The target, a bacterial AsnC family transcriptional regulator: MNAQIDLDAIDRRILRALQSDGRMTYDQLASEVQLSASATLRRVKRLEDAGIIAGYVALVPPERVGLGLTAYLNVRLEKHTEIHKRNPMDLFRAAVQAWPEVVECVALTGEMDYLLRVVVEDMAHYSRFIMDTLLKHPSVEDCKTSFVLDRVKNTTAVPV

The starting minibinder, 90 residues long: SREERRRRRNRREFAAYLDYLARVDPSARDFVDAISPDDVDIIRQVSVIIDHKKKIVTLVTSDGDEFIYTSKNFDIVFEFLAVLLGLLLS

Predicted structure:
């Protein structure tokens, strides 16, 4: 049996609505999708149980909490050599989980190994993160930073 | 206008910092000589490259072809970047 749930048009309307306002009540959502409250509840619970709705979170603009500088870092790791038995990729993946400045880390194809989205207070905080955290990790060979000047589009919603 | 006053202040501050950078870090001379104080938008093209083994920092512009400033003095480079970002984001 296919593990992926098939989404019908009503499911997609529910997902669009909740991606805009995760605090909608079942009555509000039912009115939006033109179902009874009980039918809407059942559909939402099914989407949650299937993992299609992974959770609900508050969205916090970083600049409103004193985090005024965002940077994207391309990071290259040293190659796995005979001297080191542990895979640098595994070591880095484990370490990055503990770095609060890093709000996203993805492995990429191409010349660099990882792309990090880093959120810090200012340039002094960025400098400490680079010197005291990132470059102290033994697997890191180099990094390339680009600073965010403007967030032209910034959404968590996905097209459904 | 407020925008004209901001531009004149930013130009003066940028020019003063370029003069300072060239005095305190001779390796910045070619980079500073290539940049006009009127071209604050060059900041939009700057990327920061850090080489862990060599302990150097490099500022590169557009495709890495036009302007390159390499230094072992991280503090001066990060201070310069703070000035540039402050000018651009202000």
């Amino acid at each position: 049996m296919n593990a992926q749930i098939d989404l019908d048009a009503i499911d997609r309307r529910i997902l669009r609505a909740l991606q805009s306002d995760g605090r909608m009540t079942y009555d509000q959502l039912a009115s939006e999708v033109q179902l009874s409250a009980s039918a809407t509840l059942r559909r939402v619970k099914r989407l949650e149980d299937a993992g299609i709705i992974a959770g609900y979170v508050a969205l916090v603009p970083p600049e409103r909490v004193g985090l005024g500088l965002t940077a994207y870092l391309n990071v290259r790791l040293e190659k796995h050599t005979e001297i080191h038995k542990r895979n640098p990729m595994d070591l880095f993946r484990a370490a990055v989980q503990a770095w609060p400045e890093v709000v996203e880390c993805v492995a990429l194809t191409g010349e660099m190994d990882y792309l990090l989205r880093v959120v810090v207070e200012d340039m002094a905080h960025y400098s400490r993160f680079i010197m005291d955290t990132l470059l102290k990790h033994p697997s890191v060979e180099d990094c390339k930073t680009s600073f965010v000047l403007d967030r032209v589009k910034n959404t968590t919603a996905v097209p459904v | 206008s407020r925008e004209e006053r901001r531009r004149r202040r930013n130009r003066r501050e940028f020019a003063a910092y370029l003069d300072y950078l060239a005095r305190v870090d001779p390796s910045a001379r070619d980079f500073v000589d290539a940049i006009s104080p009127d071209d604050v938008d060059i900041i939009r093209q700057v990327s920061v490259i850090i080489d862990h083994k060599k302990k150097i920092v490099t500022l590169v512009t557009s495709d890495g072809d036009e302007f390159i400033y390499t230094s072992k003095n991280f503090d001066i480079v990060f201070e310069f970047l703070a000035v540039l970002l402050g000018l651009l984001l202000s």

The site combined a target strand, running from E141 to V148, with a largely hydrophobic patch around M123, Y126 and M131 on a helix. The binder's first strand paired with the target strand through backbone hydrogen bonds, while its fourth helix lay across the patch and reached target F147 and L149. All structures and binding effects described here were predicted, and none was measured.

Each design made substitutions in the incumbent, meaning the best binder so far. Substituted residues are always the binder's, and residues numbered above 90 are always the target's.

The first design was I49->A/L88->R. On the binder strand, I49 had rested against target K144, while L88 on the helix met L149. The pair came out as probably looser than the incumbent, and no reliable bound structure emerged. Shrinking one side chain and putting a charge beside a target leucine may each have cost nonpolar contact.

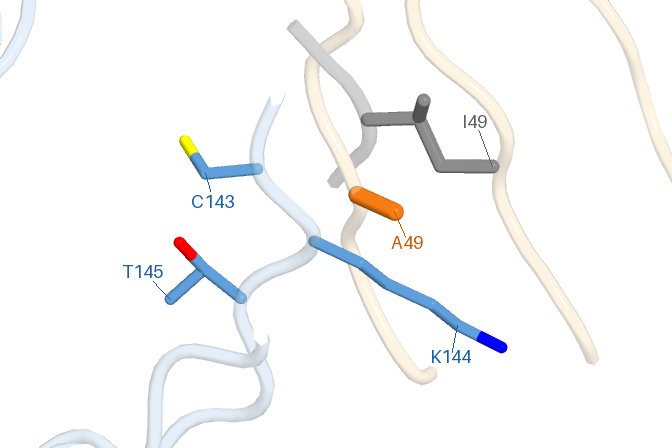
I49->A near target C143, K144 and T145, with the variant laid onto the earlier pose, the old side chain gray, the new one orange and the target blue. Throughout, dashed lines are the polar contacts of just the one model drawn; the description keeps to bonds found in a majority of the models.

Next came S47->E/L88->W, replacing a serine that touched target K144 and the leucine against L149. This binder was predicted to bind more weakly than the incumbent, and its placement was uncertain. Glutamate can pair with lysine, but any such benefit may have been outweighed by the difficulty of fitting a bulky tryptophan.

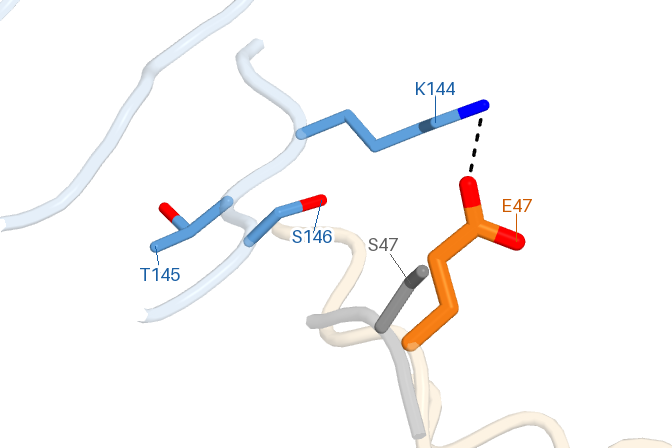
S47->E beside target K144, T145 and S146.

I50->V/D51->N changed adjacent residues. I50 had nestled against target L135 and C143, sharing a backbone hydrogen bond with the latter, while D51 in the following loop only grazed E141 and D142. Together the substitutions were predicted to be detrimental, and the new contacts could not be established. Valine keeps isoleucine's strand-friendly branching but is a carbon shorter, so it may have left a gap.

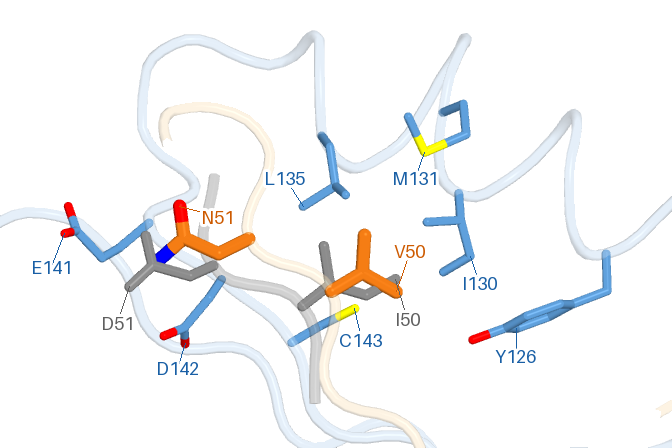
I50->V/D51->N among target L135, E141, D142 and C143.

I50->V/L89->R paired the same trimming beside target L135 and C143 with a charge at helix residue L89, which had brushed L149. The variant showed poorer predicted binding and no dependable pose. Two setbacks sharing V50 cast suspicion on the smaller side chain, although neither tested it alone.

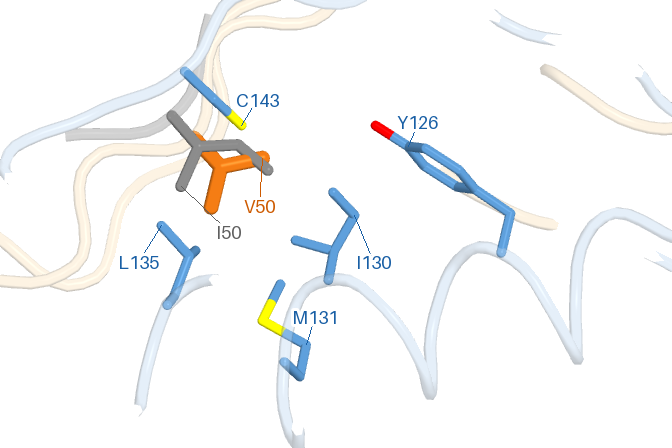
I50->V with target Y126, I130, M131, L135 and C143.

In L81->H/L89->H, histidines replaced two helix leucines, the first lying against target M123 and the second at the fringe of L149. Computed binding was greatly reduced, with no clear docking arrangement. A polar ring is costly to bury against methionine, which made the more engaged position 81 the likelier source of trouble.

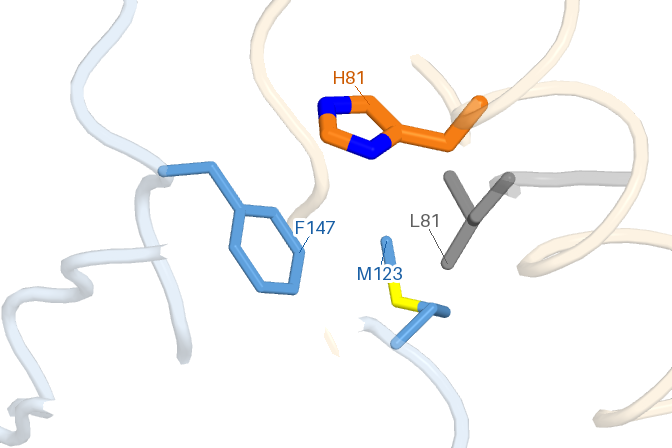
L81->H next to target M123 and F147.

H52->I/L89->M altered the loop and the helix tip. H52 had leaned on target L135, hydrogen bonded to its backbone and made a backbone pairing with E141, whereas L89 hardly reached L149. The result was probably a looser binder, with its contacts unresolved. Isoleucine's side chain cannot hydrogen bond, and its branching may also have suited the loop poorly.

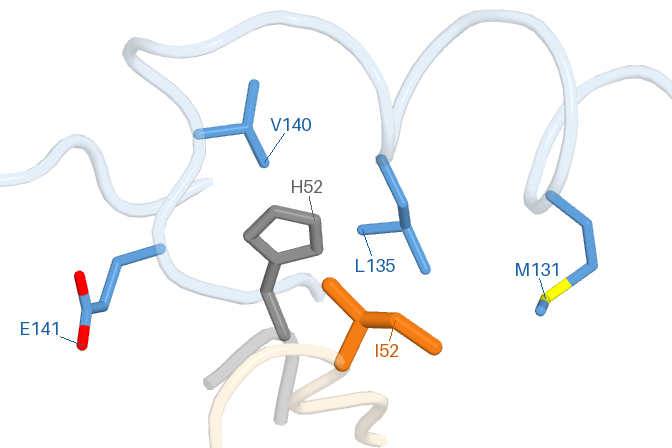
H52->I near target M131, L135, V140 and E141.

F78->I/L88->M kept both helix positions hydrophobic. The F78 ring had spanned target M123, Y126 and S127, and L88 had met L149. This binder was expected to bind more weakly than the incumbent and could not be placed with confidence. Hydrophobicity alone seemed insufficient, perhaps because isoleucine could not cover the same area as a broad ring.

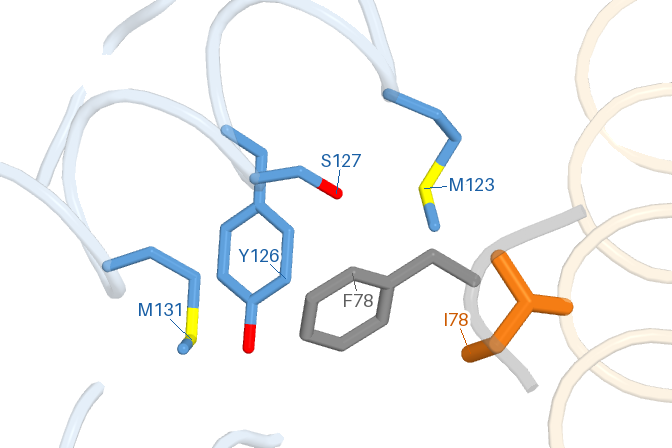
F78->I facing target M123, Y126, S127 and M131.

I50->F/F78->L added a ring where I50 met target L135 and C143, and removed the one against M123, Y126 and S127. The combination was predicted to be severely detrimental, and it yielded no trustworthy complex. Phenylalanine may have crowded the paired strands while leucine left part of the target helix uncovered.

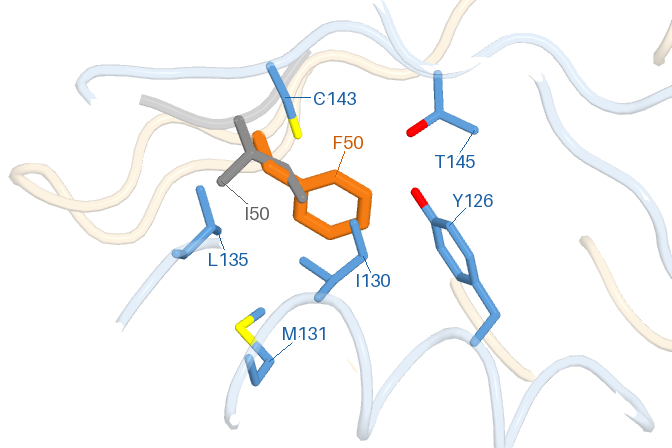
I50->F amid target Y126, I130, L135, C143 and T145.

F74->Y/F78->M changed two phenylalanines on the binder helix, F74 against target M131 and F78 against M123, Y126 and S127. The variant showed poorer modelled binding, with no settled pose. Losing the ring at 78 was again a plausible cause, though the effect of the added hydroxyl at 74 could not be separated from it.

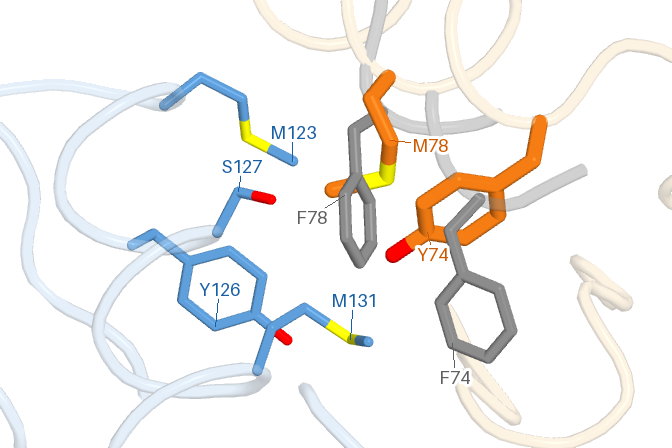
F74->Y/F78->M opposite target M123, Y126, S127 and M131.

K53->T/L85->H replaced a loop lysine that skimmed target E141 and a helix leucine seated on F147. Predicted binding fell sharply, and the bound geometry was unclear. Since K53 had made so little contact, the likelier explanation was that histidine spoiled a nonpolar fit against the F147 ring.

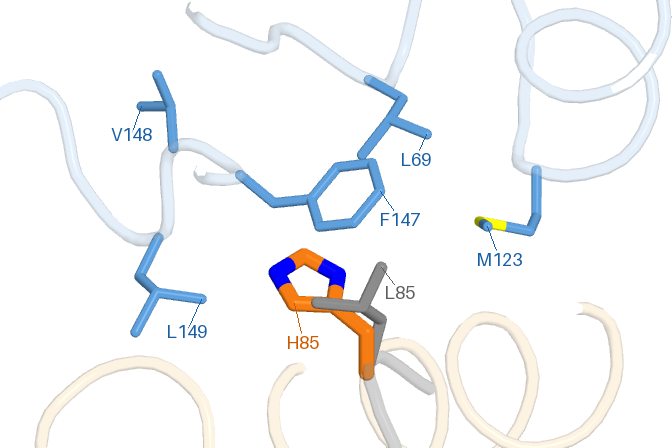
L85->H, laid onto the earlier pose, with target L69, M123, F147 and L149.

L81->F/A82->I enlarged two helix residues that both touched target M123. The pair was judged probably looser, so the starting binder remained the incumbent. There was no reliable structure to inspect, but the combined bulk may have held the helix away from the target.

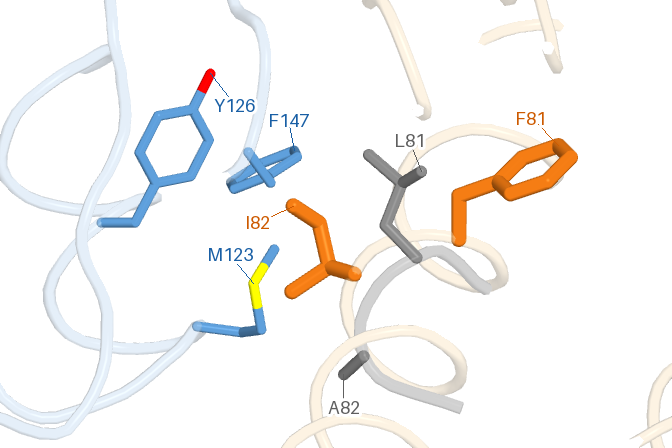
L81->F/A82->I near target M123, Y126 and F147.

D51->N/A82->G neutralized the aspartate that grazed target E141 and D142 and removed the methyl group touching M123. This binder was predicted to bind far more strongly and became the incumbent.

N51 now lay against target D142, while G82 scarcely reached M123. Along the binder strand, V46 gained a backbone hydrogen bond with F147, and both V46 and V48 packed against that residue. Some contacts went away: R44 with L149, the packing of I50 on C143, and the hydrogen bond from H52 to L135. Removing a negative charge beside two acidic residues plausibly eased repulsion, and glycine may have let the helix settle differently. N51 had also appeared in a losing design with V50, so the credit belonged to the pair.

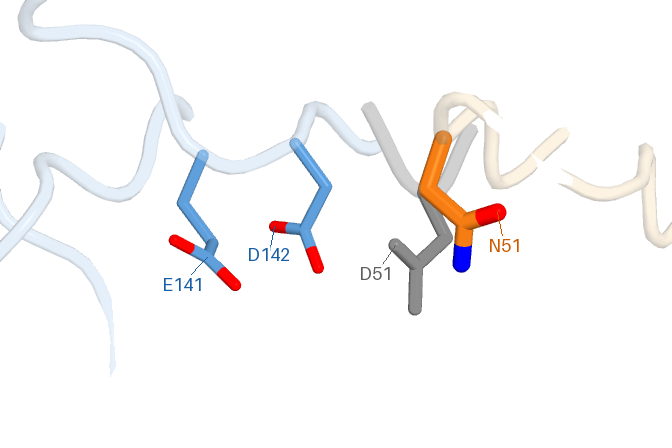
D51->N beside target E141 and D142.

On this new background, F74->L/L88->T shrank the helix residues touching target M131 and L149. The substitutions were predicted to be strongly detrimental, leaving no credible pose. Threonine is short, polar and a poor helix former, so it may have weakened the L149 contact, though leucine at 74 could have contributed too.

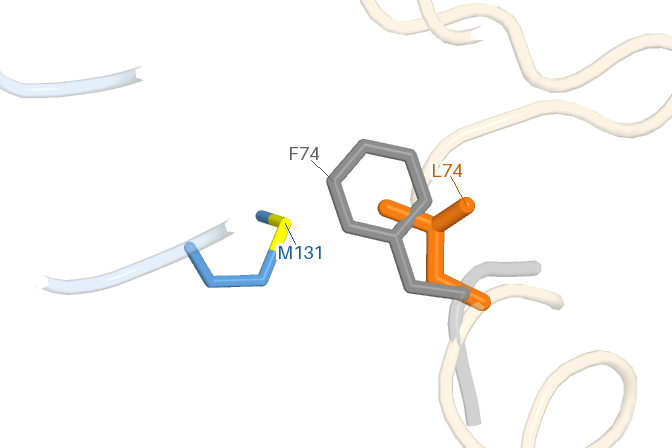
F74->L next to target M131.

E13->I/I49->Y combined a change in the binder's first helix, where E13 had no persistent target contact, with one on the strand, where I49 rested on K144. The variant showed better predicted binding, and both substitutions were carried forward. Y49 lay against target D142 and hydrogen bonded to it, while I13 still made no lasting contact. Tyrosine's reach and hydroxyl group offered the most direct explanation, although an indirect effect of I13 remained possible.

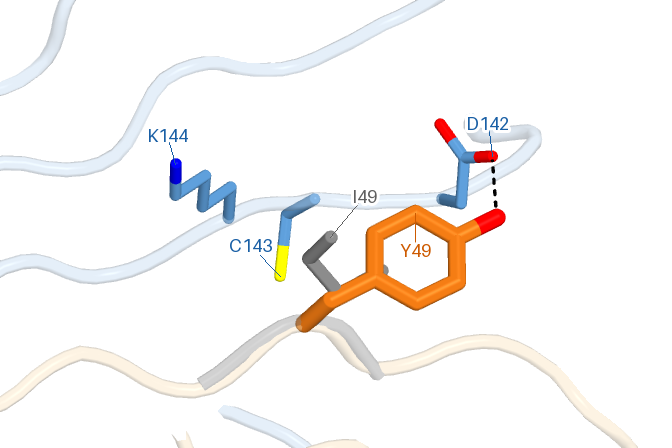
I49->Y alongside target D142, C143 and K144.

V46->A/L85->A cut back two side chains that converged on target F147. V46 also paired with that residue's backbone, and L85 also touched target L69. The variant showed much reduced binding in the prediction, and its contacts were unresolved. Alanine can still form backbone hydrogen bonds, so the loss probably reflected missing hydrophobic cover around F147, perhaps along with a less stable strand.

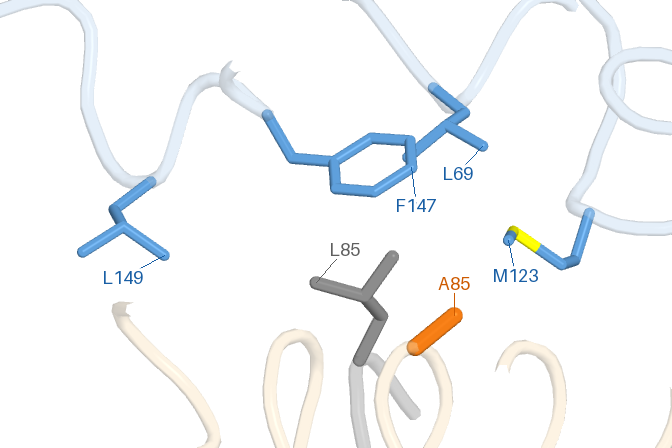
L85->A with target L69, M123, F147 and L149.

V48->L/F74->Q lengthened a strand residue and made a helix residue polar. V48 had touched target F147 and paired with the backbone of T145, and F74 had rested on M131. The design came out as probably tighter and became the incumbent.

L48 kept the backbone bond and now reached target Y126, Q74 still lay against M131, and binder I50 picked up packing against L135. The longer leucine may have filled space between the strand and the target helix. Glutamine's methylene groups apparently sufficed to meet M131 without a ring, though neither substitution was tested alone.

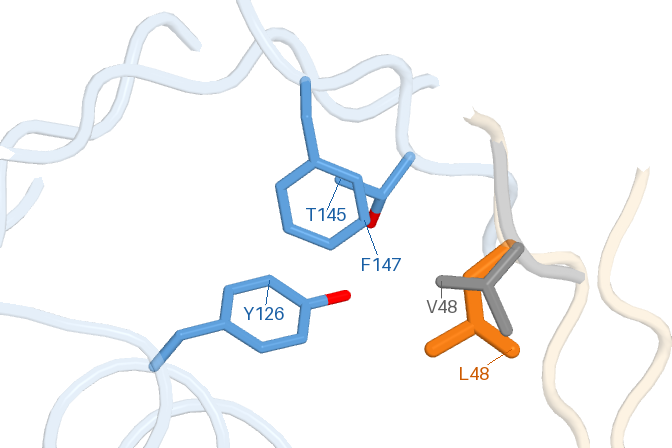
V48->L among target Y126, T145 and F147.

Q45->A/L81->N replaced a strand glutamine that lightly touched target L149 and the helix leucine now lying against M123 and F147. This binder was predicted to bind far more weakly than the incumbent and was set aside.

The pose shifted, with N81 keeping only M123 and A45 making no steady contact. Binder Y49 gained contact with K144, but V46 lost its packing on F147, L48 on Y126 and I50 on I130. A small polar amide within the hydrophobic cluster likely unsettled the fit well beyond its own position.

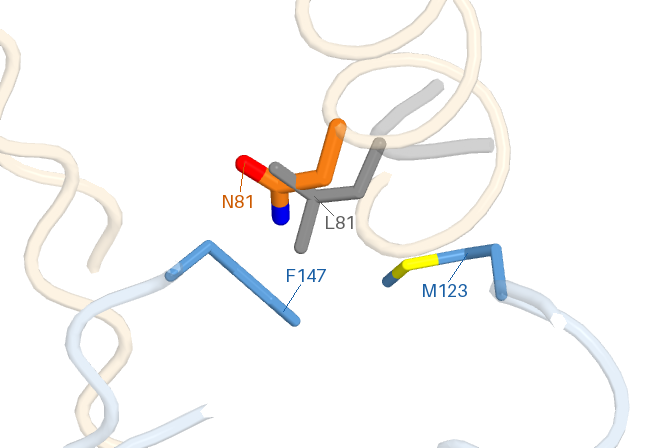
L81->N near target M123 and F147.

The best design overall carried E13->I/V48->L/I49->Y/D51->N/F74->Q/A82->G. It had a confidently modelled interface and was predicted to bind far better than the starting binder.

Its sequence: SREERRRRRNRRIFAAYLDYLARVDPSARDFVDAISPDDVDIIRQVSLYINHKKKIVTLVTSDGDEFIYTSKNQDIVFEFLGVLLGLLLS

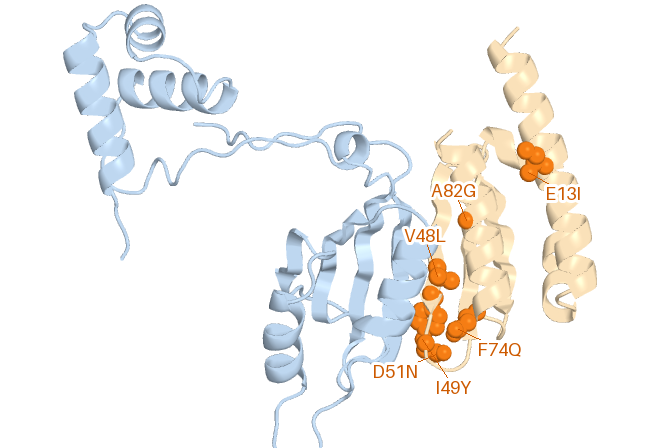
The whole final complex, with the target pale blue, the binder pale orange and the side chains that differ from the start as orange spheres.

For this target, the predictions favored a binder strand that paired its backbone at positions 46, 48 and 50 with target F147, T145 and C143, and carried well-sized hydrophobic side chains there. That meant valine at 46 against F147 and L149, leucine at 48 reaching Y126, and isoleucine at 50 against I130 and L135, with H52 also resting on L135. Near the acidic D142, they favored uncharged polar groups, namely a hydrogen-bonding tyrosine at 49 and asparagine in place of aspartate at 51.

On the binder helix, they favored phenylalanine at 78 across the target helix, leucines at 81 and 85 over target M123, F147 and L69, and leucines at 88 and 89 against L149. Position 82 did best when tiny, and 74 accepted glutamine. Because substitutions always came in pairs, these preferences remained inferences, but the predictions argued against polar residues at 81, 85 or 88, extra bulk at 81 and 82, resizing I50, removing the ring at 78, and stripping the hydrophobic cover from target F147.